A small patch of nonpolar surface set among charged side chains poses a double problem: a binder must cover the patch while leaving each nearby charge either a partner or access to water. Such a site lies along a helix of the transcriptional regulatory protein CreB from Rhodobacterales, approached here by a helical minibinder of 91 residues.

Target sequence: MSARSGPVHTIGGLRFDHAARSLKGADGPLDIPRREVALFERLLMADGRIVSKQILLDSLYGTGADVDEPVVEVYVSRLRKRLQPHGISITVKRGLGYMMQAVP

Starting binder: QSPLEALYRAIRDIGRRDNEDAQALARPVSSLVAKEDEIRRQASSDDGPVGELARRALAGDITALIILVAFLTPDVDETLRRISRLRRAVQ

Co-folded model of the target and the binder:
Amino acid sequence: MSARSGPVHTIGGLRFDHAARSLKGADGPLDIPRREVALFERLLMADGRIVSKQILLDSLYGTGADVDEPVVEVYVSRLRKRLQPHGISITVKRGLGYMMQAVP
Amino acid sequence: QSPLEALYRAIRDIGRRDNEDAQALARPVSSLVAKEDEIRRQASSDDGPVGELARRALAGDITALIILVAFLTPDVDETLRRISRLRRAVQ
Repeated sequence: MSARSGPVHTIGGLRFDHAARSLKGADGPLDIPRREVALFERLLMADGRIVSKQILLDSLYGTGADVDEPVVEVYVSRLRKRLQPHGISITVKRGLGYMMQAVP
Repeated sequence: QSPLEALYRAIRDIGRRDNEDAQALARPVSSLVAKEDEIRRQASSDDGPVGELARRALAGDITALIILVAFLTPDVDETLRRISRLRRAVQ
């Protein structure tokens, strides 16, 4: 289990500012849609641990949202594509959820 | 006939019945059909997530098709809401 290391958290080639809820890469700020930022933050806070689909869905839409689409997988797929150039992967663990980690 | 072409024909047919959501999805779905050769290459040669998504889409997996359409649209929330409404209307 990891603790927060202050207002900025680094993973791969990115820095996440928790207060601003913003991402910066080597070339400056990334223009990331707010739902993908929410997904990223939840995975980042888990510090490499698996986060269930339900927890991620709650992070995207709030508890009790009436969403009958596989919404989490759609947003994970988009976020994965955005993060790949920065040395960050999102791995599915079937039946359990998703985890995010830096790629060596 | 591929699942991508089948999706396009279904969306086009529904759009011809004055369904606004189907009309809005026609262009991104048409663009997806235009990429079918690339998707087939990814399915056969990519062992990672891109290849897996391609293989699922070519097998007709609805989630994979939705993901691919969402990649081709600028507003994912709007696209997903349109798809959800459309699926309820045709159930």

All structures are computed rather than measured, and each edit's effect is inferred from how a model rates the predicted interface.

The target's Val71, Val74 and Tyr75 supply the nonpolar surface, with Arg35, Glu73, Arg78 and Arg80 around them. The binder meets this surface mainly through its fourth and fifth helices. Each round edits the working design, the best binder so far, which is initially the starting sequence.

## Round 1: A70F

A70F underperforms the working design in silico. The binder's Ala70 hydrogen-bonds through the backbone to the target's Arg78, whereas the phenylalanine variant has no reliable placement on the target. A ring may be too large where the chains approach so closely.

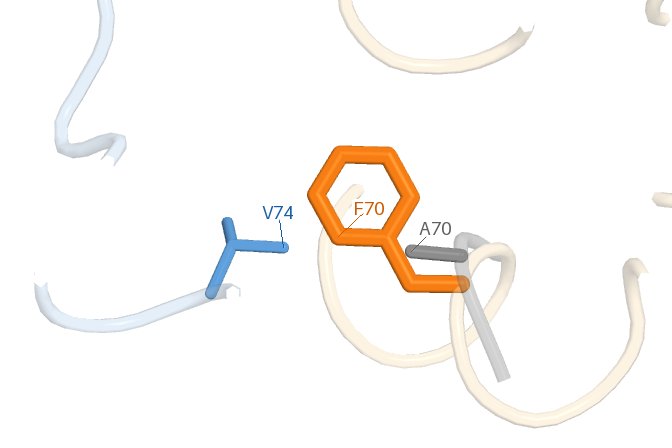
A70F overlaid on the earlier pose near target Val74, with the old side chain gray, the new one orange and target residues blue. These views use one predicted model apiece and draw its polar contacts as dashes; the text counts only contacts that most of the models share.

## Round 2: V76D

With V76D, predicted affinity decreases. Val76, on binder helix 5, rests against the target's Tyr75 and Arg78. Aspartate might seem a natural partner for that arginine, but no dependable complex emerges, perhaps because stripping water from a carboxylate costs more than pairing would repay.

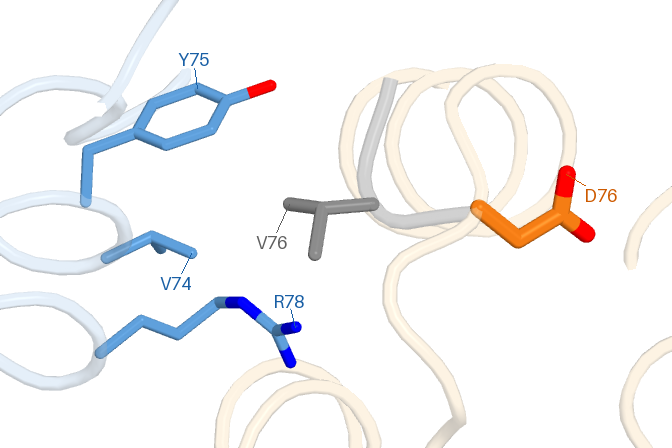
V76D superimposed on the earlier pose, with target Val74, Tyr75 and Arg78.

## Round 3: R87V

R87V lowers predicted affinity. The binder's Arg87 only grazes the target's Pro70, yet the valine variant cannot be placed with confidence. So faint a contact does not explain the loss.

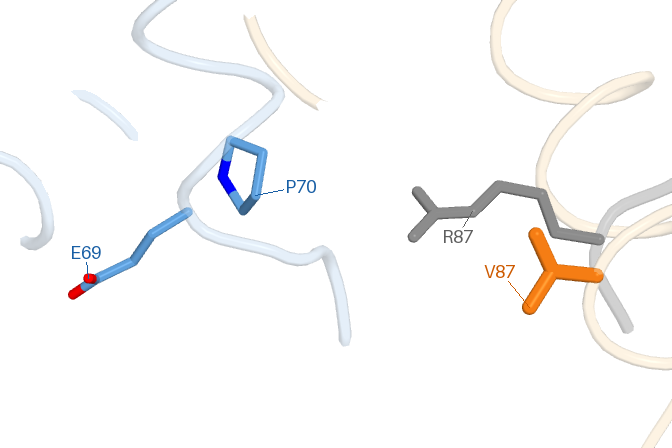
R87V beside target Glu69 and Pro70.

## Round 4: A70R+D77I+L80F

A70R+D77I+L80F underperforms in silico. The binder's Asp77 forms a salt bridge with target Arg35 and hydrogen bonds with target Tyr61 and Tyr75, none of which an isoleucine side chain can make. The other edits enlarge binder Ala70 and Leu80, the latter lying against target Val71 and Val74. The resulting pose is uncertain, and any of the edits could be responsible.

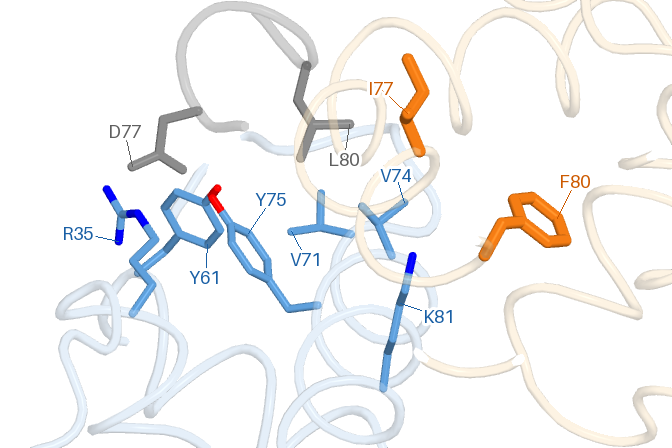
D77I and L80F overlaid on the earlier pose, with target Arg35, Tyr61, Val71, Val74 and Tyr75.

## Round 5: D77E

Predicted affinity decreases with D77E. Glutamate keeps the charge that binder Asp77 presents to target Arg35, Tyr61 and Tyr75, but the variant finds no convincing pose. Hydrogen bonds depend on distance and direction, so an extra methylene probably carries the carboxylate out of register.

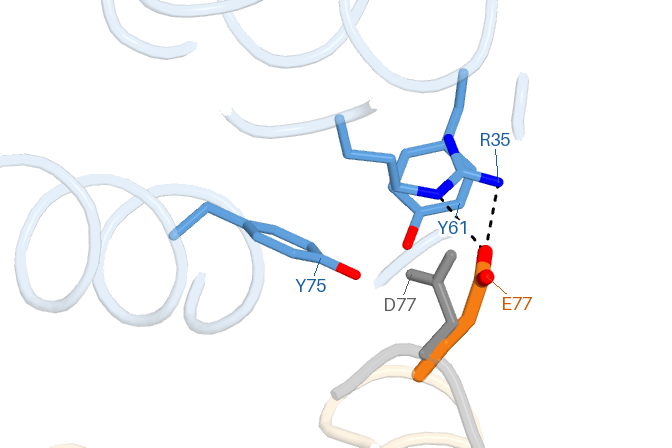
D77E among target Arg35, Tyr61 and Tyr75.

## Round 6: T73Y

The T73Y variant underperforms in silico. Thr73, in the loop between binder helices 4 and 5, makes only marginal contact with target Arg78. With tyrosine, the binding mode becomes unclear. The ring may crowd the turn, although the contacts alone do not establish this.

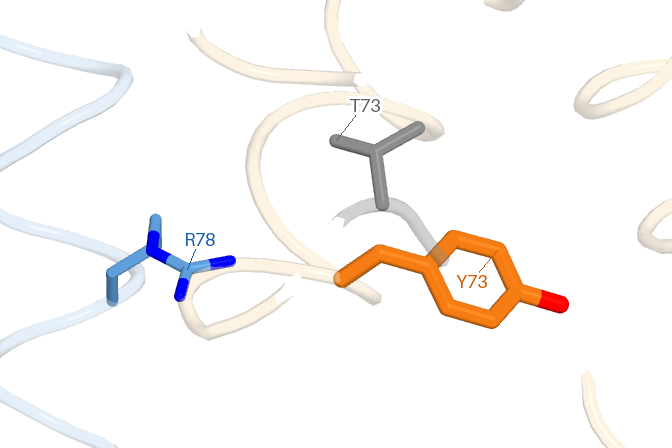
T73Y laid over the earlier pose beside target Arg78.

## Round 7: I67T

I67T brings a decrease in predicted affinity. Ile67, on binder helix 4, lies against target Glu73 and Val74, and the threonine variant lacks a well-defined pose. Threonine retains the branched shape but is smaller and carries a hydroxyl, which likely suits the neighbouring valine poorly.

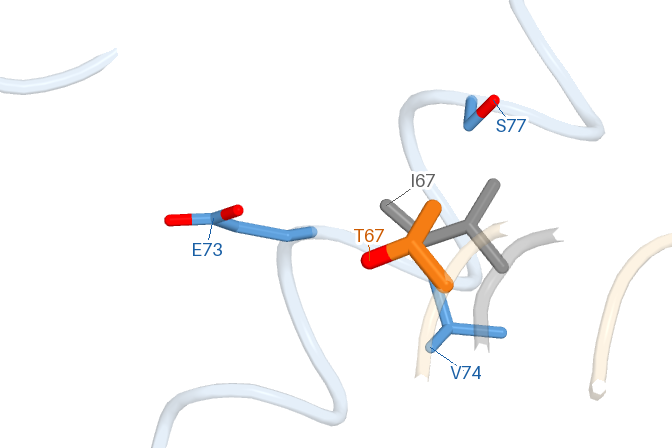
I67T facing target Glu73, Val74 and Ser77.

## Round 8: L80T

After L80T, predicted affinity falls. Binder Leu80 covers target Val71 and Val74, while the edited binder has no trustworthy placement. Shorter and more polar, threonine presumably cannot shield these valines from water as leucine does. The starting sequence remains the working design.

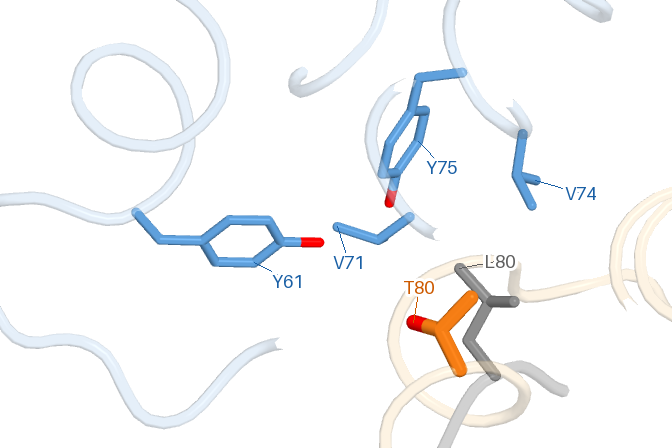
L80T with target Tyr61, Val71, Val74 and Tyr75.

## Round 9: R56H+F71W+I83V

R56H+F71W+I83V underperforms in silico. Binder Arg56 forms a salt bridge with target Glu73, binder Phe71 leans on target Ser77 and Arg78, and binder Ile83 has no persistent contact. The variant's pose is unresolved. Short, mostly neutral histidine may forfeit the salt bridge, or tryptophan may be too bulky, but these effects cannot be separated.

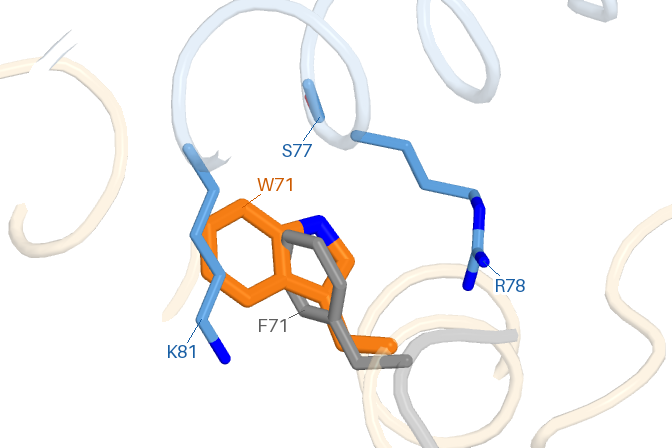
F71W overlaid on the earlier pose, with target Ser77, Arg78 and Lys81.

## Round 10: I66L+L80W+I83F

With I66L+L80W+I83F, predicted affinity decreases. Of these binder residues, Leu80 is the most engaged, sitting on target Val71 and Val74, whereas Ile66 only brushes the latter. No reliable complex is predicted. Crowding by the new rings is a plausible but unisolated cause.

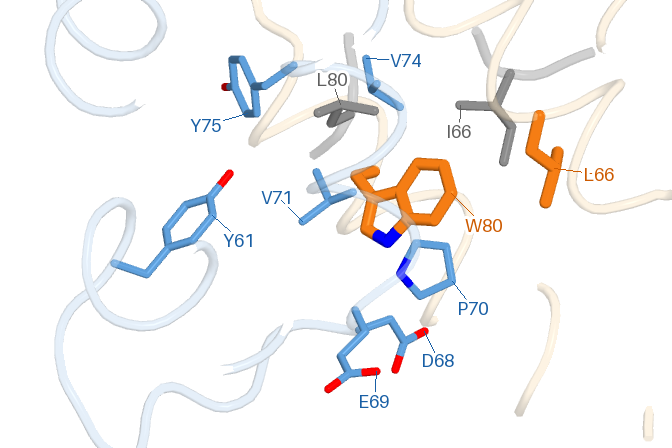
L80W and I66L near target Pro70, Val71, Val74 and Tyr75.

## Round 11: F71M

F71M outperforms the working design in silico and is carried forward. Like phenylalanine, the binder's Met71 lies against target Ser77 and Arg78, and it adds a backbone hydrogen bond to that arginine. Binder Thr73 gains such a bond too, while binder Ala70 and Val76 now meet target Val74. Replacing a rigid ring with a flexible chain seems to let this whole segment settle closer.

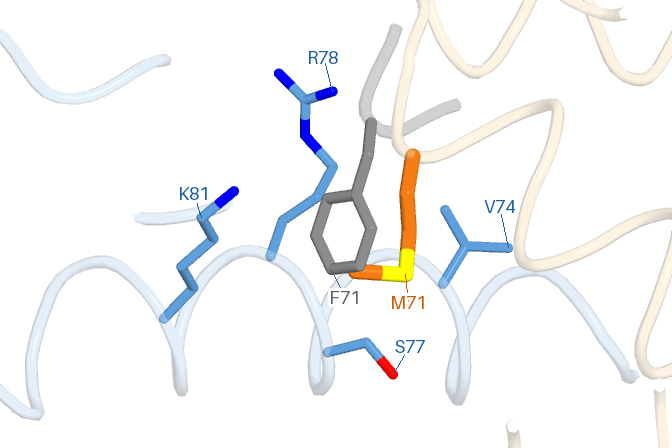
F71M with target Val74, Ser77, Arg78 and Lys81.

## Round 12: I67V

Predicted affinity increases with I67V, which joins F71M in the working design. Binder Val67 keeps isoleucine's partners, target Glu73 and Val74, so the contacts do not explain the gain. Valine is about the size of threonine, which suggests that polarity was the difficulty in round 7, although that round preceded F71M.

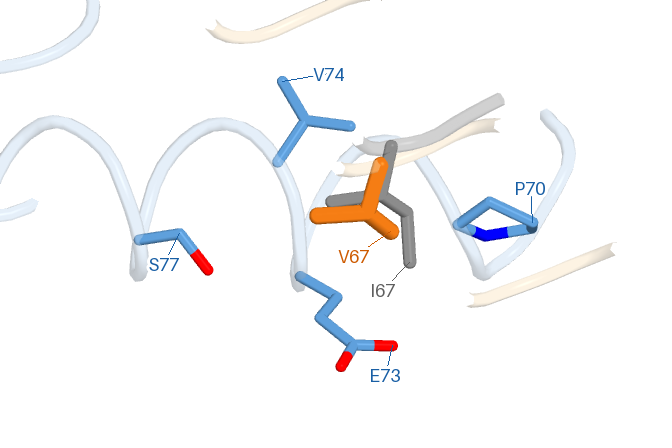
I67V beside target Pro70, Glu73, Val74 and Ser77.

## Round 13: V76P

V76P leaves predicted affinity essentially unchanged and is not adopted. Proline retains valine's contacts with target Tyr75 and Arg78 but loses Val74. Elsewhere, binder Ala70 gains a backbone hydrogen bond to target Arg78, and binder Asp77 presses against target Arg35. The gains and the loss may cancel.

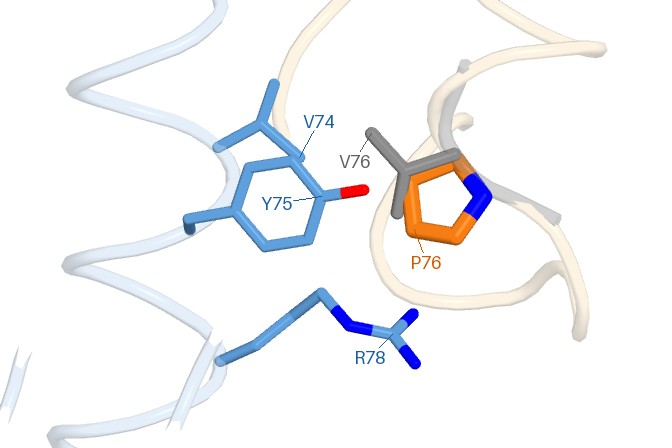
V76P against target Val74, Tyr75 and Arg78.

## Round 14: D47T+T73Q+V76P

D47T+T73Q+V76P outperforms in silico, and all three edits enter the working design. Binder position 47 has no lasting target contact before or after. Binder Gln73 preserves threonine's backbone hydrogen bond to target Arg78, and binder Pro76 again meets target Tyr75 and Arg78 while giving up Val74. Since proline alone is neutral, the gain presumably involves the other edits or the combination, but the contacts do not show how.

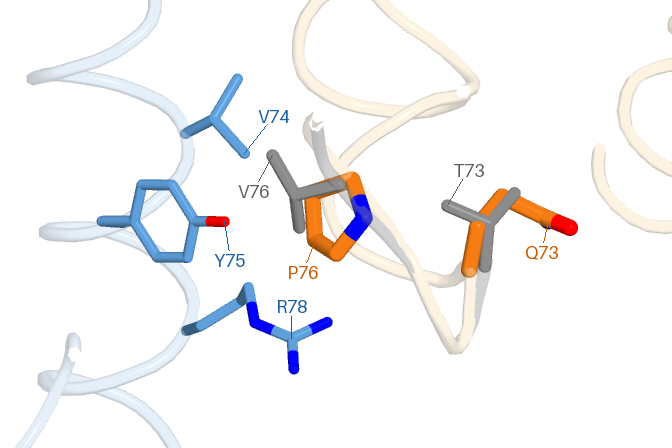
V76P and T73Q with target Val74, Tyr75 and Arg78.

## Round 15: L72P

L72P sharply decreases predicted affinity. Binder Leu72 only skims target Lys81, yet the variant has no credible pose. Proline lacks the amide hydrogen that helices rely on, so it probably distorts the end of helix 4, between the binder residues that hydrogen-bond to target Arg78. Binder Pro76 may be tolerated because it lies near the start of a helix, where that hydrogen is not needed.

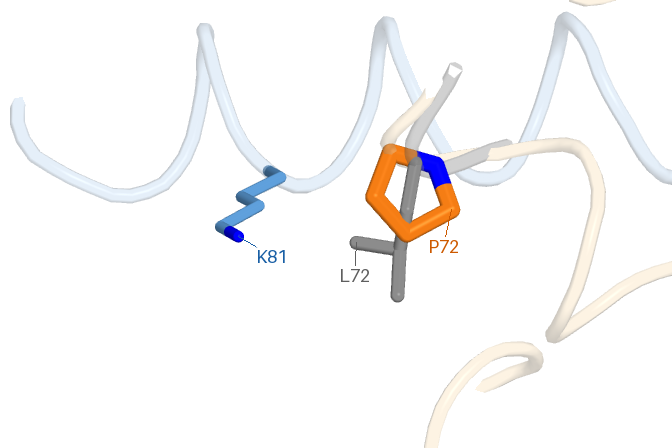
L72P superimposed on the earlier pose near target Lys81.

## Round 16: K35N+E38A+V67D

K35N+E38A+V67D underperforms by a wide margin in silico. Lys35 and Glu38, on binder helix 2, make no consistent target contact, whereas binder Val67 now nestles against target Pro70, Glu73 and Val74. The variant cannot be reliably positioned. An aspartate buried beside a glutamate is the likeliest cause, though the other edits may contribute.

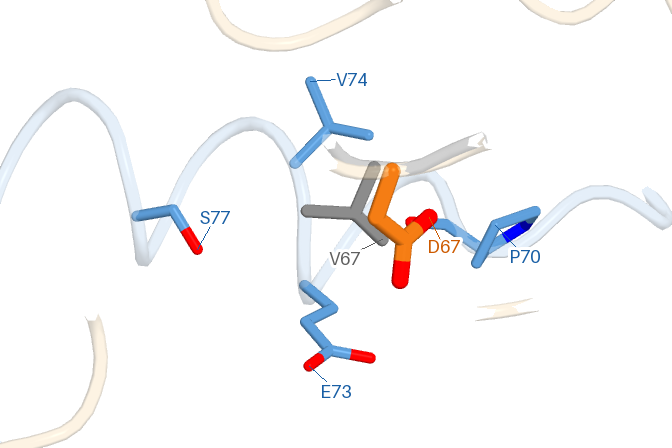
V67D overlaid on the earlier pose, with target Pro70, Glu73, Val74 and Ser77.

## Round 17: V50L+L72F+P76Y

With V50L+L72F+P76Y, predicted affinity drops steeply. Binder Val50 and Leu72 lightly touch target Arg80 and Lys81, respectively, and binder Pro76 fits against target Tyr75 and Arg78. Every edit adds bulk, so crowding may explain why no clear pose remains.

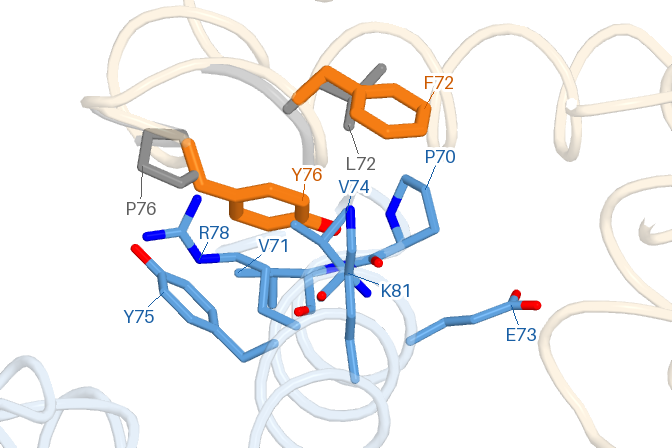
P76Y and L72F laid over the earlier pose, with target Val74, Tyr75, Arg78 and Lys81.

## Round 18: L53S+P76A+L80Y

L53S+P76A+L80Y greatly underperforms in silico, leaving the binding mode in doubt. Binder Leu53 scarcely reaches target Glu73 and Ser77, so serine might matter more to the binder's own fold. Alanine offers target Tyr75 and Arg78 less surface than proline, and tyrosine may fit target Val71 and Val74 less well than leucine. No single edit can be blamed.

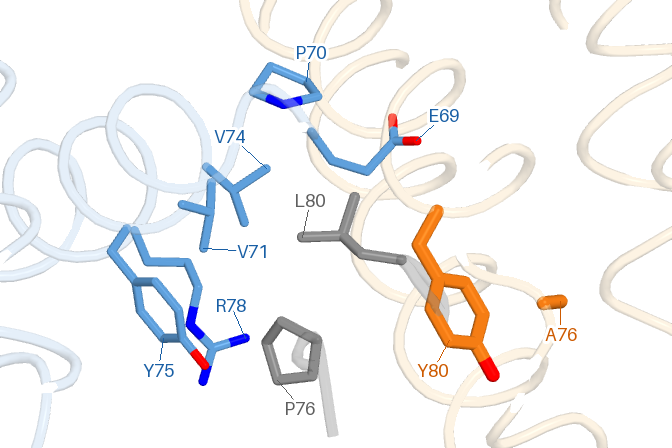
L80Y and P76A overlaid on the earlier pose, with target Val71, Val74, Tyr75 and Arg78.

## Round 19: V67F+D77V+S84E

V67F+D77V+S84E produces a large decrease in predicted affinity, with no dependable pose. Phenylalanine may overfill the space by target Pro70, Glu73 and Val74, and valine cannot reproduce aspartate's bonds to target Arg35, Tyr61 and Tyr75. Binder Ser84 rests on target Glu69, where a glutamate could be repelled. Their separate contributions are unknown.

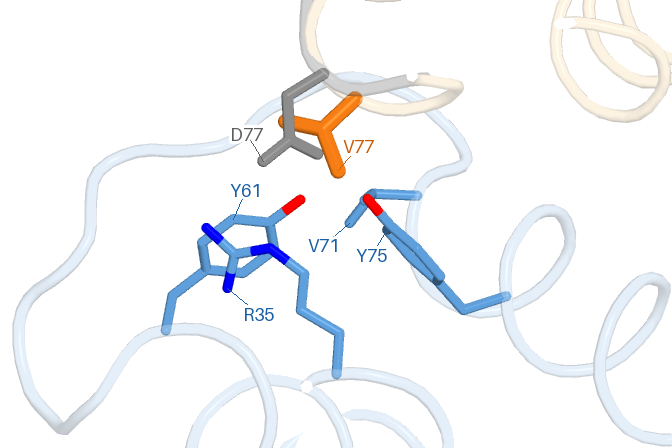
D77V superimposed on the earlier pose, with target Arg35, Tyr61, Val71 and Tyr75.

## What the target asks of a binder

The best design is that of round 14, which carries D47T+I67V+F71M+T73Q+V76P. It far outperforms the starting binder in silico, and its interface is predicted with confidence.

Final binder: QSPLEALYRAIRDIGRRDNEDAQALARPVSSLVAKEDEIRRQASSDTGPVGELARRALAGDITALIVLVAMLQPDPDETLRRISRLRRAVQ

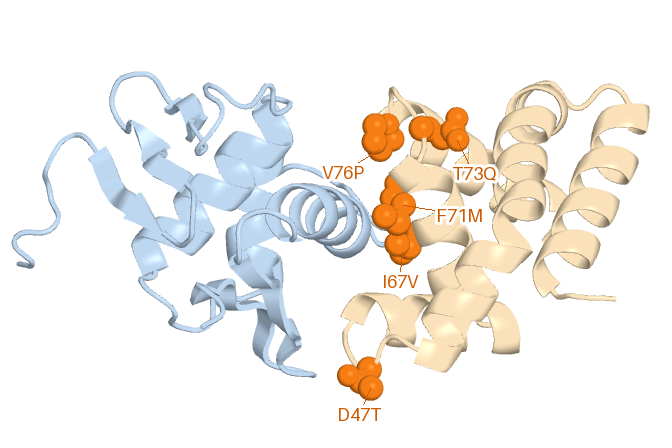
The final complex, with the target pale blue, the binder pale orange and side chains that differ from the start as orange spheres.

The predictions favor modestly sized nonpolar side chains at the centre of the interface. The binder's Val67, Ala70 and Leu80 surround target Val74, with Leu80 also covering target Val71, while binder Thr63 and Ile66 rest on target Pro70. Flexible methionine is preferred to phenylalanine at binder position 71, and either valine or proline suits position 76.

Around this centre, the favored polar contacts appear to need precise geometry. Binder position 77 calls for aspartate to engage target Arg35, Tyr61 and Tyr75, and even glutamate falls short. Binder Met71 and Gln73 hold target Arg78 through backbone hydrogen bonds, and binder Arg56 pairs with target Glu73, although that salt bridge is never tested alone.

The predictions disfavor threonine at binder positions 67 and 80, aspartate at 76, phenylalanine at 70, tyrosine at 73, proline at 72 and, for unclear reasons, valine at 87. Every variant that introduces an aromatic ring fares worse, though often alongside other edits, which suggests that this site rewards a close fit more than added bulk.